Interviewer: The target is an archaeal DUF2958 domain-containing protein: MSRKFCDLSSKDLALLPALTFDHSCIGQEIIFMHLYNKKGMNWYLAEYGPISKRFFGFFENKTDGLTSGQCRYEEILAWAKKGPDWEPLIDESWRPVAAGEIPILVEYIKLMILQPDLT

The starting nanobody, numbered sequentially, is: QVQLQESGGGLVQPGGSLRLSCAASGSISSYDNMGWYRQPPGKQREWVATINSEDFTMYADSVKGRFAISRDNAKNTVYLQMNDLKPEDTAVYYCNANTEDSSSWGQGTQVTVSS

This is the structural model for those sequences.
Amino acid sequence: MSRKFCDLSSKDLALLPALTFDHSCIGQEIIFMHLYNKKGMNWYLAEYGPISKRFFGFFENKTDGLTSGQCRYEEILAWAKKGPDWEPLIDESWRPVAAGEIPILVEYIKLMILQPDLT
Amino acid sequence: QVQLQESGGGLVQPGGSLRLSCAASGSISSYDNMGWYRQPPGKQREWVATINSEDFTMYADSVKGRFAISRDNAKNTVYLQMNDLKPEDTAVYYCNANTEDSSSWGQGTQVTVSS
């Protein structure tokens, strides 16, 4: 059974690299962590700021599709308040991999490069 | 912004060992984490290992059990001990260091594993 996102320690999160301003090579960003829930939401997390408590990554849901940017730690945590099927879970099988090698992210990343104002 | 300088790369036979060093121009105790990445010929850069300020470590599956990351705060240096090297470990290895809002990279050191 996968661990819940809320069970991660600040020390676990400190293994992710810092938030940056320059994502011109975003396809080379390593996605260190994948979260999911039973409602089809997915979080692909690349960077974390322990002071600001914000991630940078890619976010997917069935309504809005795929987006990218920053997301607060508490925003992810708050999904559990909608019920057990909404609880963000850690993908224990996940292996860190470049964003440009993840099929669902590849097409979105190509659009970001061609149309940078989408970010 | 700290400057990072890798050293210790070279040519080695399969099954051999190398120790990479990453010397920082400032105190490494102020970083949230440091790590190693590599770029194999013709491929995208890939993550290898990370160590944080409390000595927690994380490794890519392809190197787990063969590579060991460590650090020496007194020398402001991070190490990558590479054992049982394989041809697929051939790459330019980069040192990386992170704070809340800063990411620094070295210029890289070449590791070639060839018979």

Designer: All structures and binding effects here are model predictions, so experiments might show something different.

Interviewer: Do leucine in place of the binder's Asn33 in CDR1 and serine in place of Asn98 in CDR3 make it a weaker binder?

Designer: Neither asparagine has known contacts, since the starting nanobody cannot be placed reliably. Yes, predicted binding is weaker. The variant is also unplaced, so contacts offer no explanation.

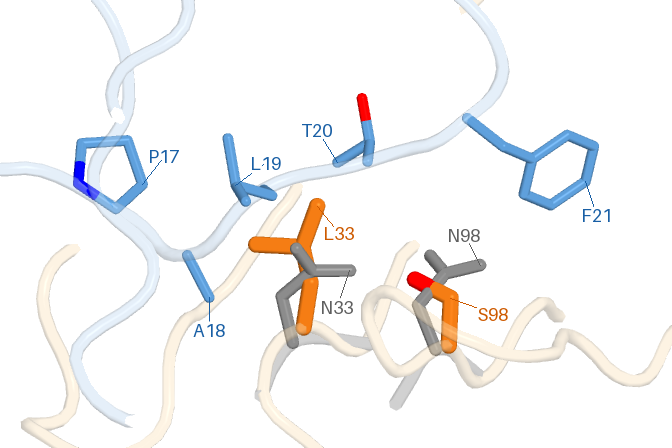
Leu33 and Ser98 near target Pro17 to Phe21, with the old binder overlaid: old side chains gray, new ones orange, target residues blue. Each close-up shows one of several predicted models, with close polar atoms joined by dashes; the text counts only contacts that most of the models share.

Interviewer: What do tyrosine in place of Asn52 in CDR2 and isoleucine in place of Glu100 in CDR3 do to affinity?

Designer: They lower predicted affinity. There is no dependable interface before or after, and the start remains the parent sequence.

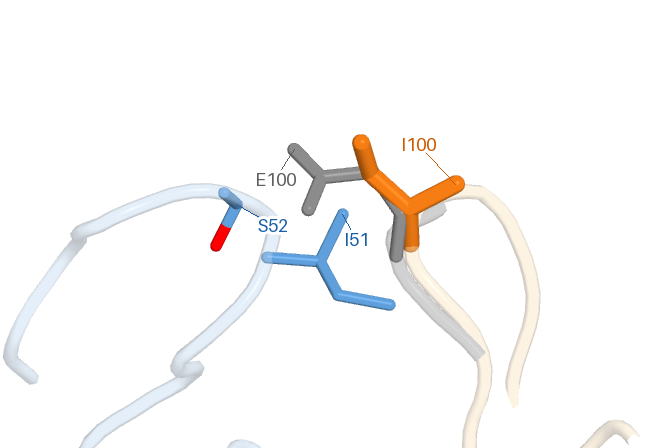
Ile100 near target Ile51 and Ser52, with the old binder overlaid.

Interviewer: Tell me what tryptophans in place of Thr99 and Asp101 in CDR3 do to affinity.

Designer: They lower it in the model. The added aromatic bulk still leaves the nanobody without a settled position.

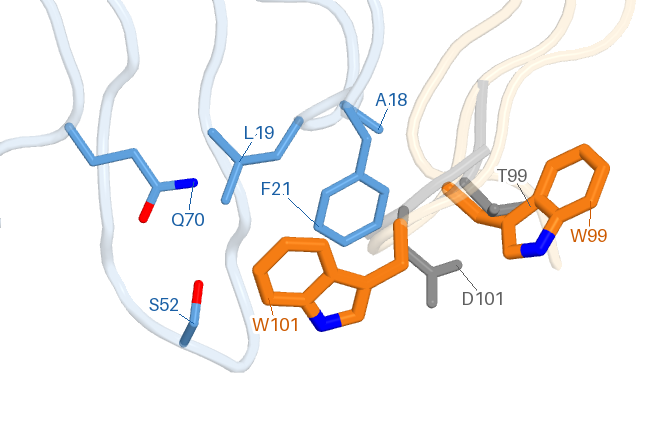
Trp99 and Trp101 near target Ala18, Leu19, Phe21 and Ser52.

Interviewer: Is tyrosine in place of Asp32 in CDR1, with glutamate in place of Asp101, better, worse or a tie?

Designer: Better, as predicted, and this becomes the parent sequence. A defined interface appears: Tyr32 rests against target Ala14, Ala18 and Pro50 and hydrogen-bonds to the backbone of Leu16 and Tyr48. Glu101 has no consistent partner. A ring plausibly suits that nonpolar patch better than a carboxylate, though neither swap is tested alone.

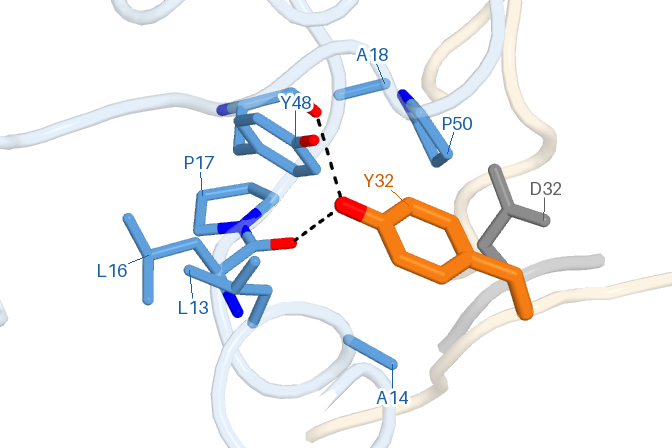
Tyr32 among target Ala14, Leu16, Ala18, Tyr48 and Pro50.

Interviewer: Do aspartate in place of Tyr32 and glutamate in place of Asn33 weaken binding?

Designer: Tyr32 holds that patch, while Asn33 hydrogen-bonds to the target backbone at Ala14 and Leu16. Yes, predicted binding is far weaker, and the placement becomes uncertain. Acids probably fit poorly against nonpolar groups and backbone carbonyls.

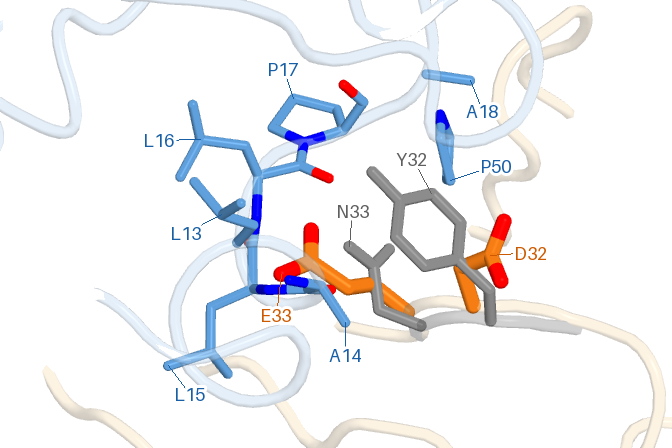
Asp32 and Glu33 overlaid on the parent complex, near target Ala14, Leu16 and Pro50.

Interviewer: What do threonine in place of Asn52 and serine in place of Asn98 do to affinity?

Designer: Asn52 touches target Ala14 and Leu15 and bonds to Lys11's backbone; Asn98 lies against target Pro17 and Ala18. Predicted affinity rises, and both swaps carry forward. Both keep the packing, but Thr52 gives up its hydrogen bond while Ser98 gains one to Ala18's backbone. A short hydroxyl side chain may fit well there, although Ser98 also appears in the weaker Leu33 design.

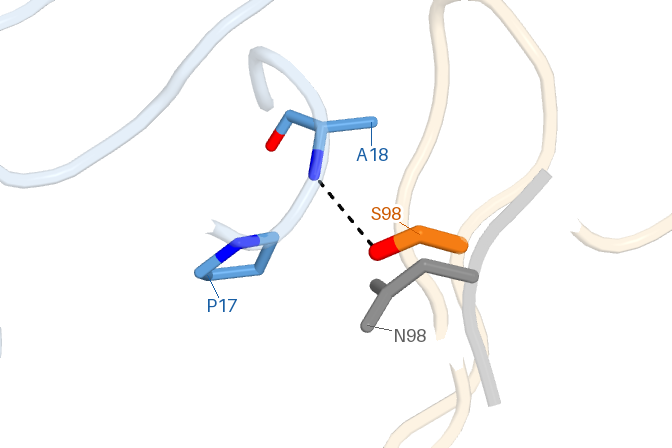
Ser98 beside target Pro17 and Ala18.

Interviewer: Tell me what serine in place of Asn33 and leucine in place of Ser103 in CDR3 do to affinity.

Designer: Asn33 bonds to the target backbone at Ala14 and Leu16; Ser103 grazes target Ala18 and Thr20. Computed affinity falls. Leu103 meets target Pro17 and Thr20, but Ser33 only brushes the surface, probably too short to keep asparagine's hydrogen bonds.

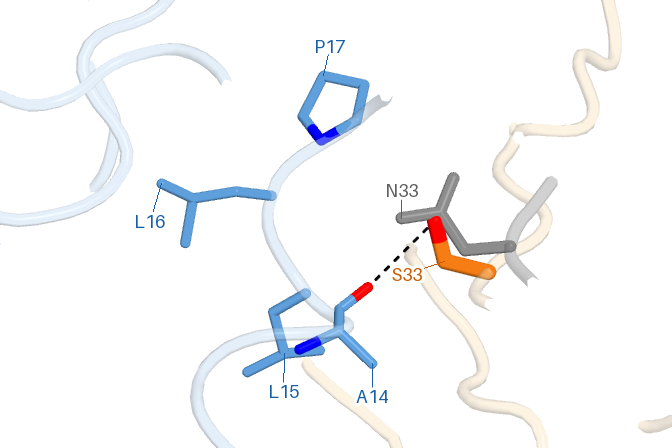
Ser33 near target Ala14 to Pro17.

Interviewer: From those same contacts, how would you tag glutamate in place of Asn33 with glutamine in place of Ser103: better, worse or tie?

Designer: Far worse in the prediction, with no reliable binding arrangement. Both designs containing Glu33 lose their footing, suggesting that the target backbone needs asparagine's hydrogen-bond donor, though each includes another swap.

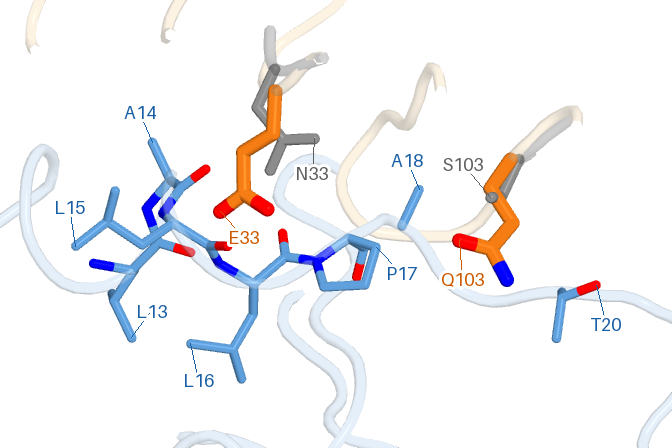
Glu33 and Gln103 overlaid on the parent complex, near target Ala14, Leu16 and Thr20.

Interviewer: What do glycine in place of Glu100 and leucine in place of Ser103 do to binding?

Designer: Glu100 leans on target Ile51, and Ser103 skims target Ala18 and Thr20. The swaps strengthen predicted binding and join the parent sequence. Leu103 sits against Thr20, while Gly100 makes little contact. Elsewhere, binder Gln44 and Met58 reach target Gln28 and Pro96 respectively, and binder Asp61 loses its packing against target Arg95. Glycine may relax the loop while leucine adds contact surface.

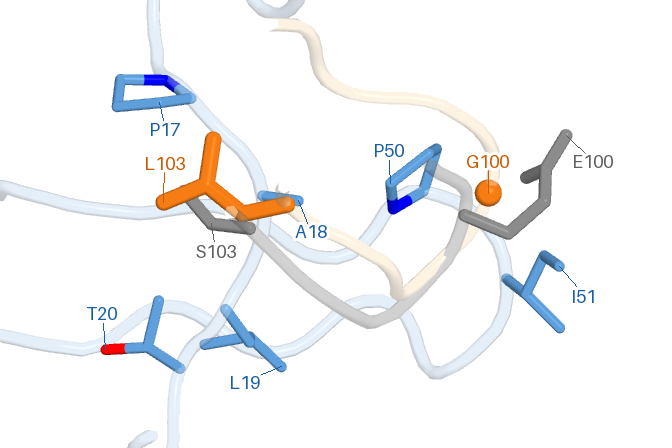
Gly100 and Leu103 near target Ala18, Thr20, Pro50 and Ile51.

Interviewer: Do aspartates in place of Ser98 and Glu101 make this a weaker binder?

Designer: Ser98 bonds to target Ala18. Glu101 now lies against target Gly49 and Ile51, hydrogen-bonding to the backbone of Ile51 and Ser52 and to Ser52's side chain. Yes, far weaker in the model. Asp101 keeps those contacts, but Asp98 loses the Ala18 bond and Pro17 contact, and CDR1's contacts shift. Charge close to the target backbone at binder position 98 is the likelier problem.

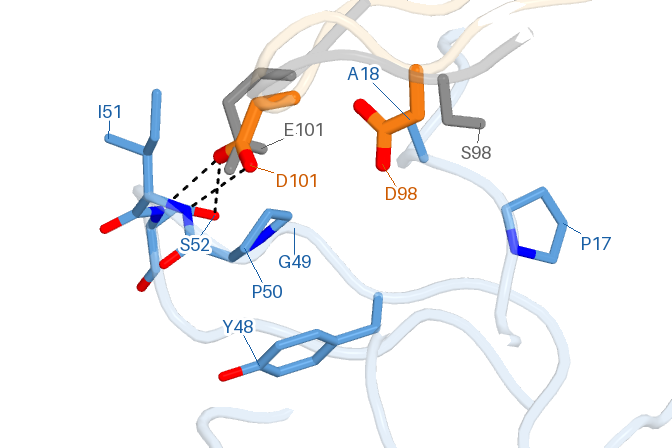
Asp98 and Asp101 near target Pro17, Ala18, Ile51 and Ser52.

Interviewer: What do leucine in place of Tyr31 in CDR1 and aspartate in place of Glu54 in CDR2 do to affinity?

Designer: Tyr31 has no lasting target contact, and Glu54 touches target Lys11. Predicted affinity rises, so both swaps stay. Leu31 also lacks a partner, and Asp54 keeps an acid against the lysine, so the contacts don't explain the gain.

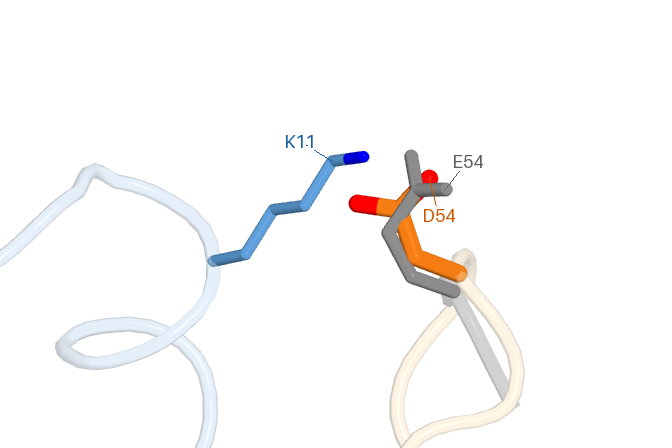
Asp54 beside target Lys11.

Interviewer: Tell me what leucines in place of Thr50 in CDR2 and Glu101 do to affinity.

Designer: Thr50 lightly brushes target Leu15 and Phe32; Glu101 bonds to target Ile51 and Ser52. Expected affinity drops sharply, and the complex becomes uncertain. Leucine cannot make glutamate's side-chain hydrogen bonds, and it may also crowd position 50.

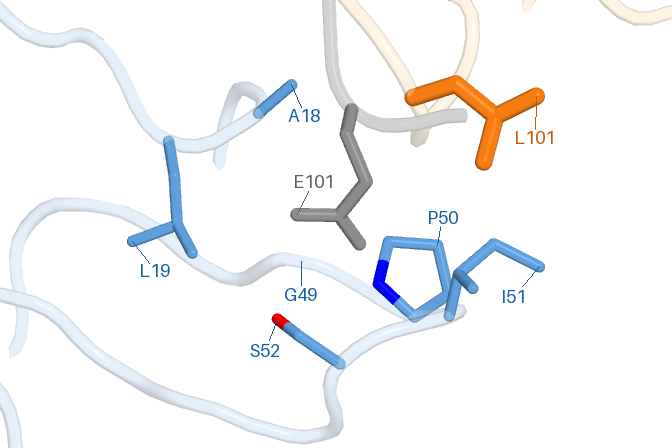
Leu101 near target Gly49 to Ser52.

Interviewer: Better, worse or tie for leucine in place of Phe56 in CDR2 with glutamate in place of Leu103?

Designer: Phe56 rests on target Lys11, and Leu103 on target Thr20. Far worse, by prediction, with no trustworthy placement. Lost packing at either site could be responsible, as could the added charge.

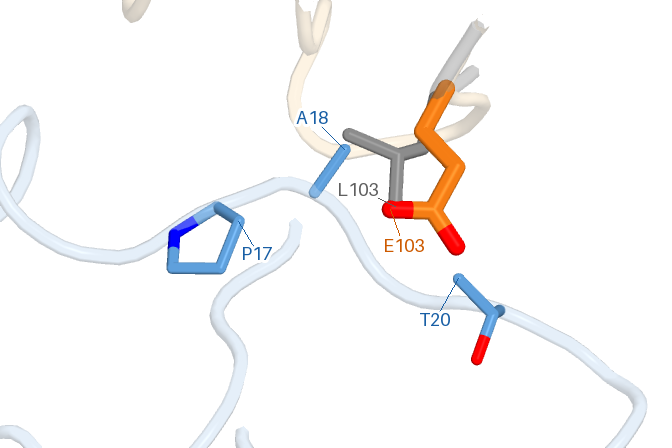
Glu103 overlaid on the parent complex, near target Pro17, Ala18 and Thr20.

Interviewer: What do tyrosine in place of Gly100 and aspartate in place of Glu101 do to binding?

Designer: Gly100 grazes target Ala18, Pro50 and Ile51, while Glu101 holds target Ile51 and Ser52. Predicted binding stays about level, and the parent sequence is retained. Tyr100 settles against Pro50 and Ile51, but Asp101 disengages. New packing may offset the lost hydrogen bonds.

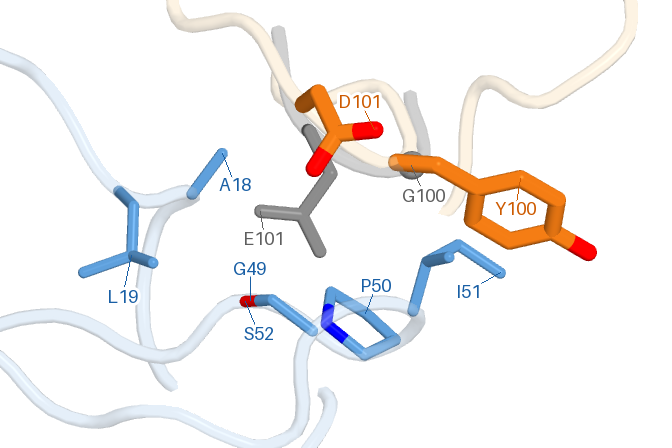
Tyr100 and Asp101 near target Pro50, Ile51 and Ser52.

Interviewer: Do lysine in place of Tyr32 and serine in place of Thr52 weaken binding?

Designer: Tyr32 contacts target Ala14 and Pro50; Thr52 contacts target Ala14 and Leu15. Yes, modelled binding is much weaker, and the interface is no longer well defined. Trading a ring for a charge and removing a methyl group probably costs nonpolar packing.

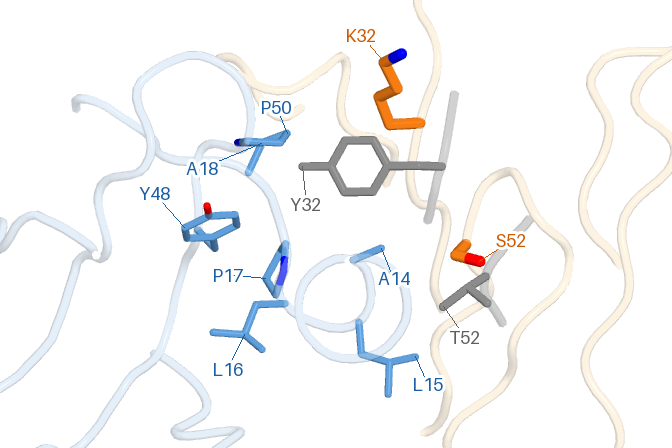
Lys32 and Ser52 of the binder near target Ala14, Leu15 and Pro50.

Interviewer: What do lysine in place of Phe56 and alanine in place of Thr99 do to affinity?

Designer: Phe56 touches target Lys11, while Thr99 has no regular partner. Predicted affinity rises, and both swaps are kept. Lys56 lies along target Lys11 and Leu15 and forms a salt bridge with Asp12; Ala99 remains unengaged. The charge pair is a plausible reason, though its effect isn't isolated.

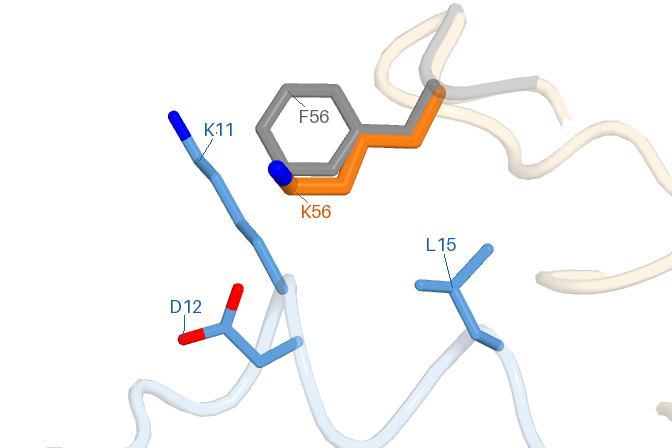
Lys56 with target Lys11, Asp12 and Leu15.

Interviewer: Which design is best overall?

Designer: That last one, predicted to be far better than the start: QVQLQESGGGLVQPGGSLRLSCAASGSISSLYNMGWYRQPPGKQREWVATITSDDKTMYADSVKGRFAISRDNAKNTVYLQMNDLKPEDTAVYYCNASAGESLSWGQGTQVTVSS

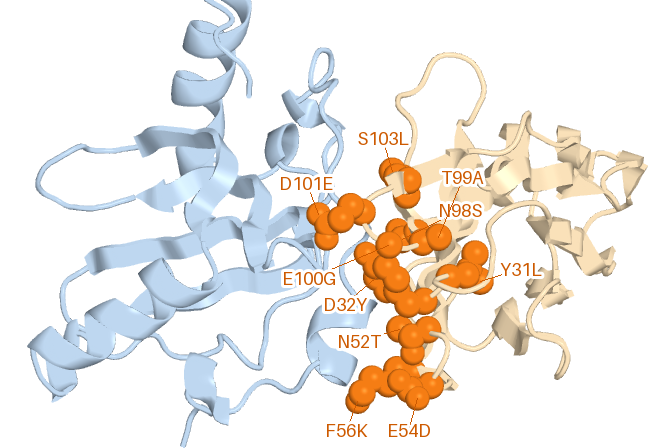
The final complex, with the target pale blue, the binder pale orange and side chains changed from the start as orange spheres.

Interviewer: What does this target want from a binder?

Designer: The predictions favor nonpolar packing and backbone hydrogen bonds along target Ala14 to Ala18. On the binder, that means an aromatic Tyr32, an amide at Asn33, a compact Thr52 and a small, neutral Ser98.

Around these, they favor Lys56 by target Asp12, Asp54 by target Lys11, Leu103 on target Thr20, and Glu101 bonding to target Ile51 and Ser52, although Tyr100 with Asp101 does about as well. Binder Trp47 and Met58 cover target Phe32 and Pro96, and binder Asp61 forms a salt bridge with target Arg95, but no swap tests those three.

The predictions disfavor replacing Asn33, charge at binder position 32, acids at 98 or 103, and leucines at 50 and 101 together. Because all the swaps come in pairs, each single-position preference remains an inference.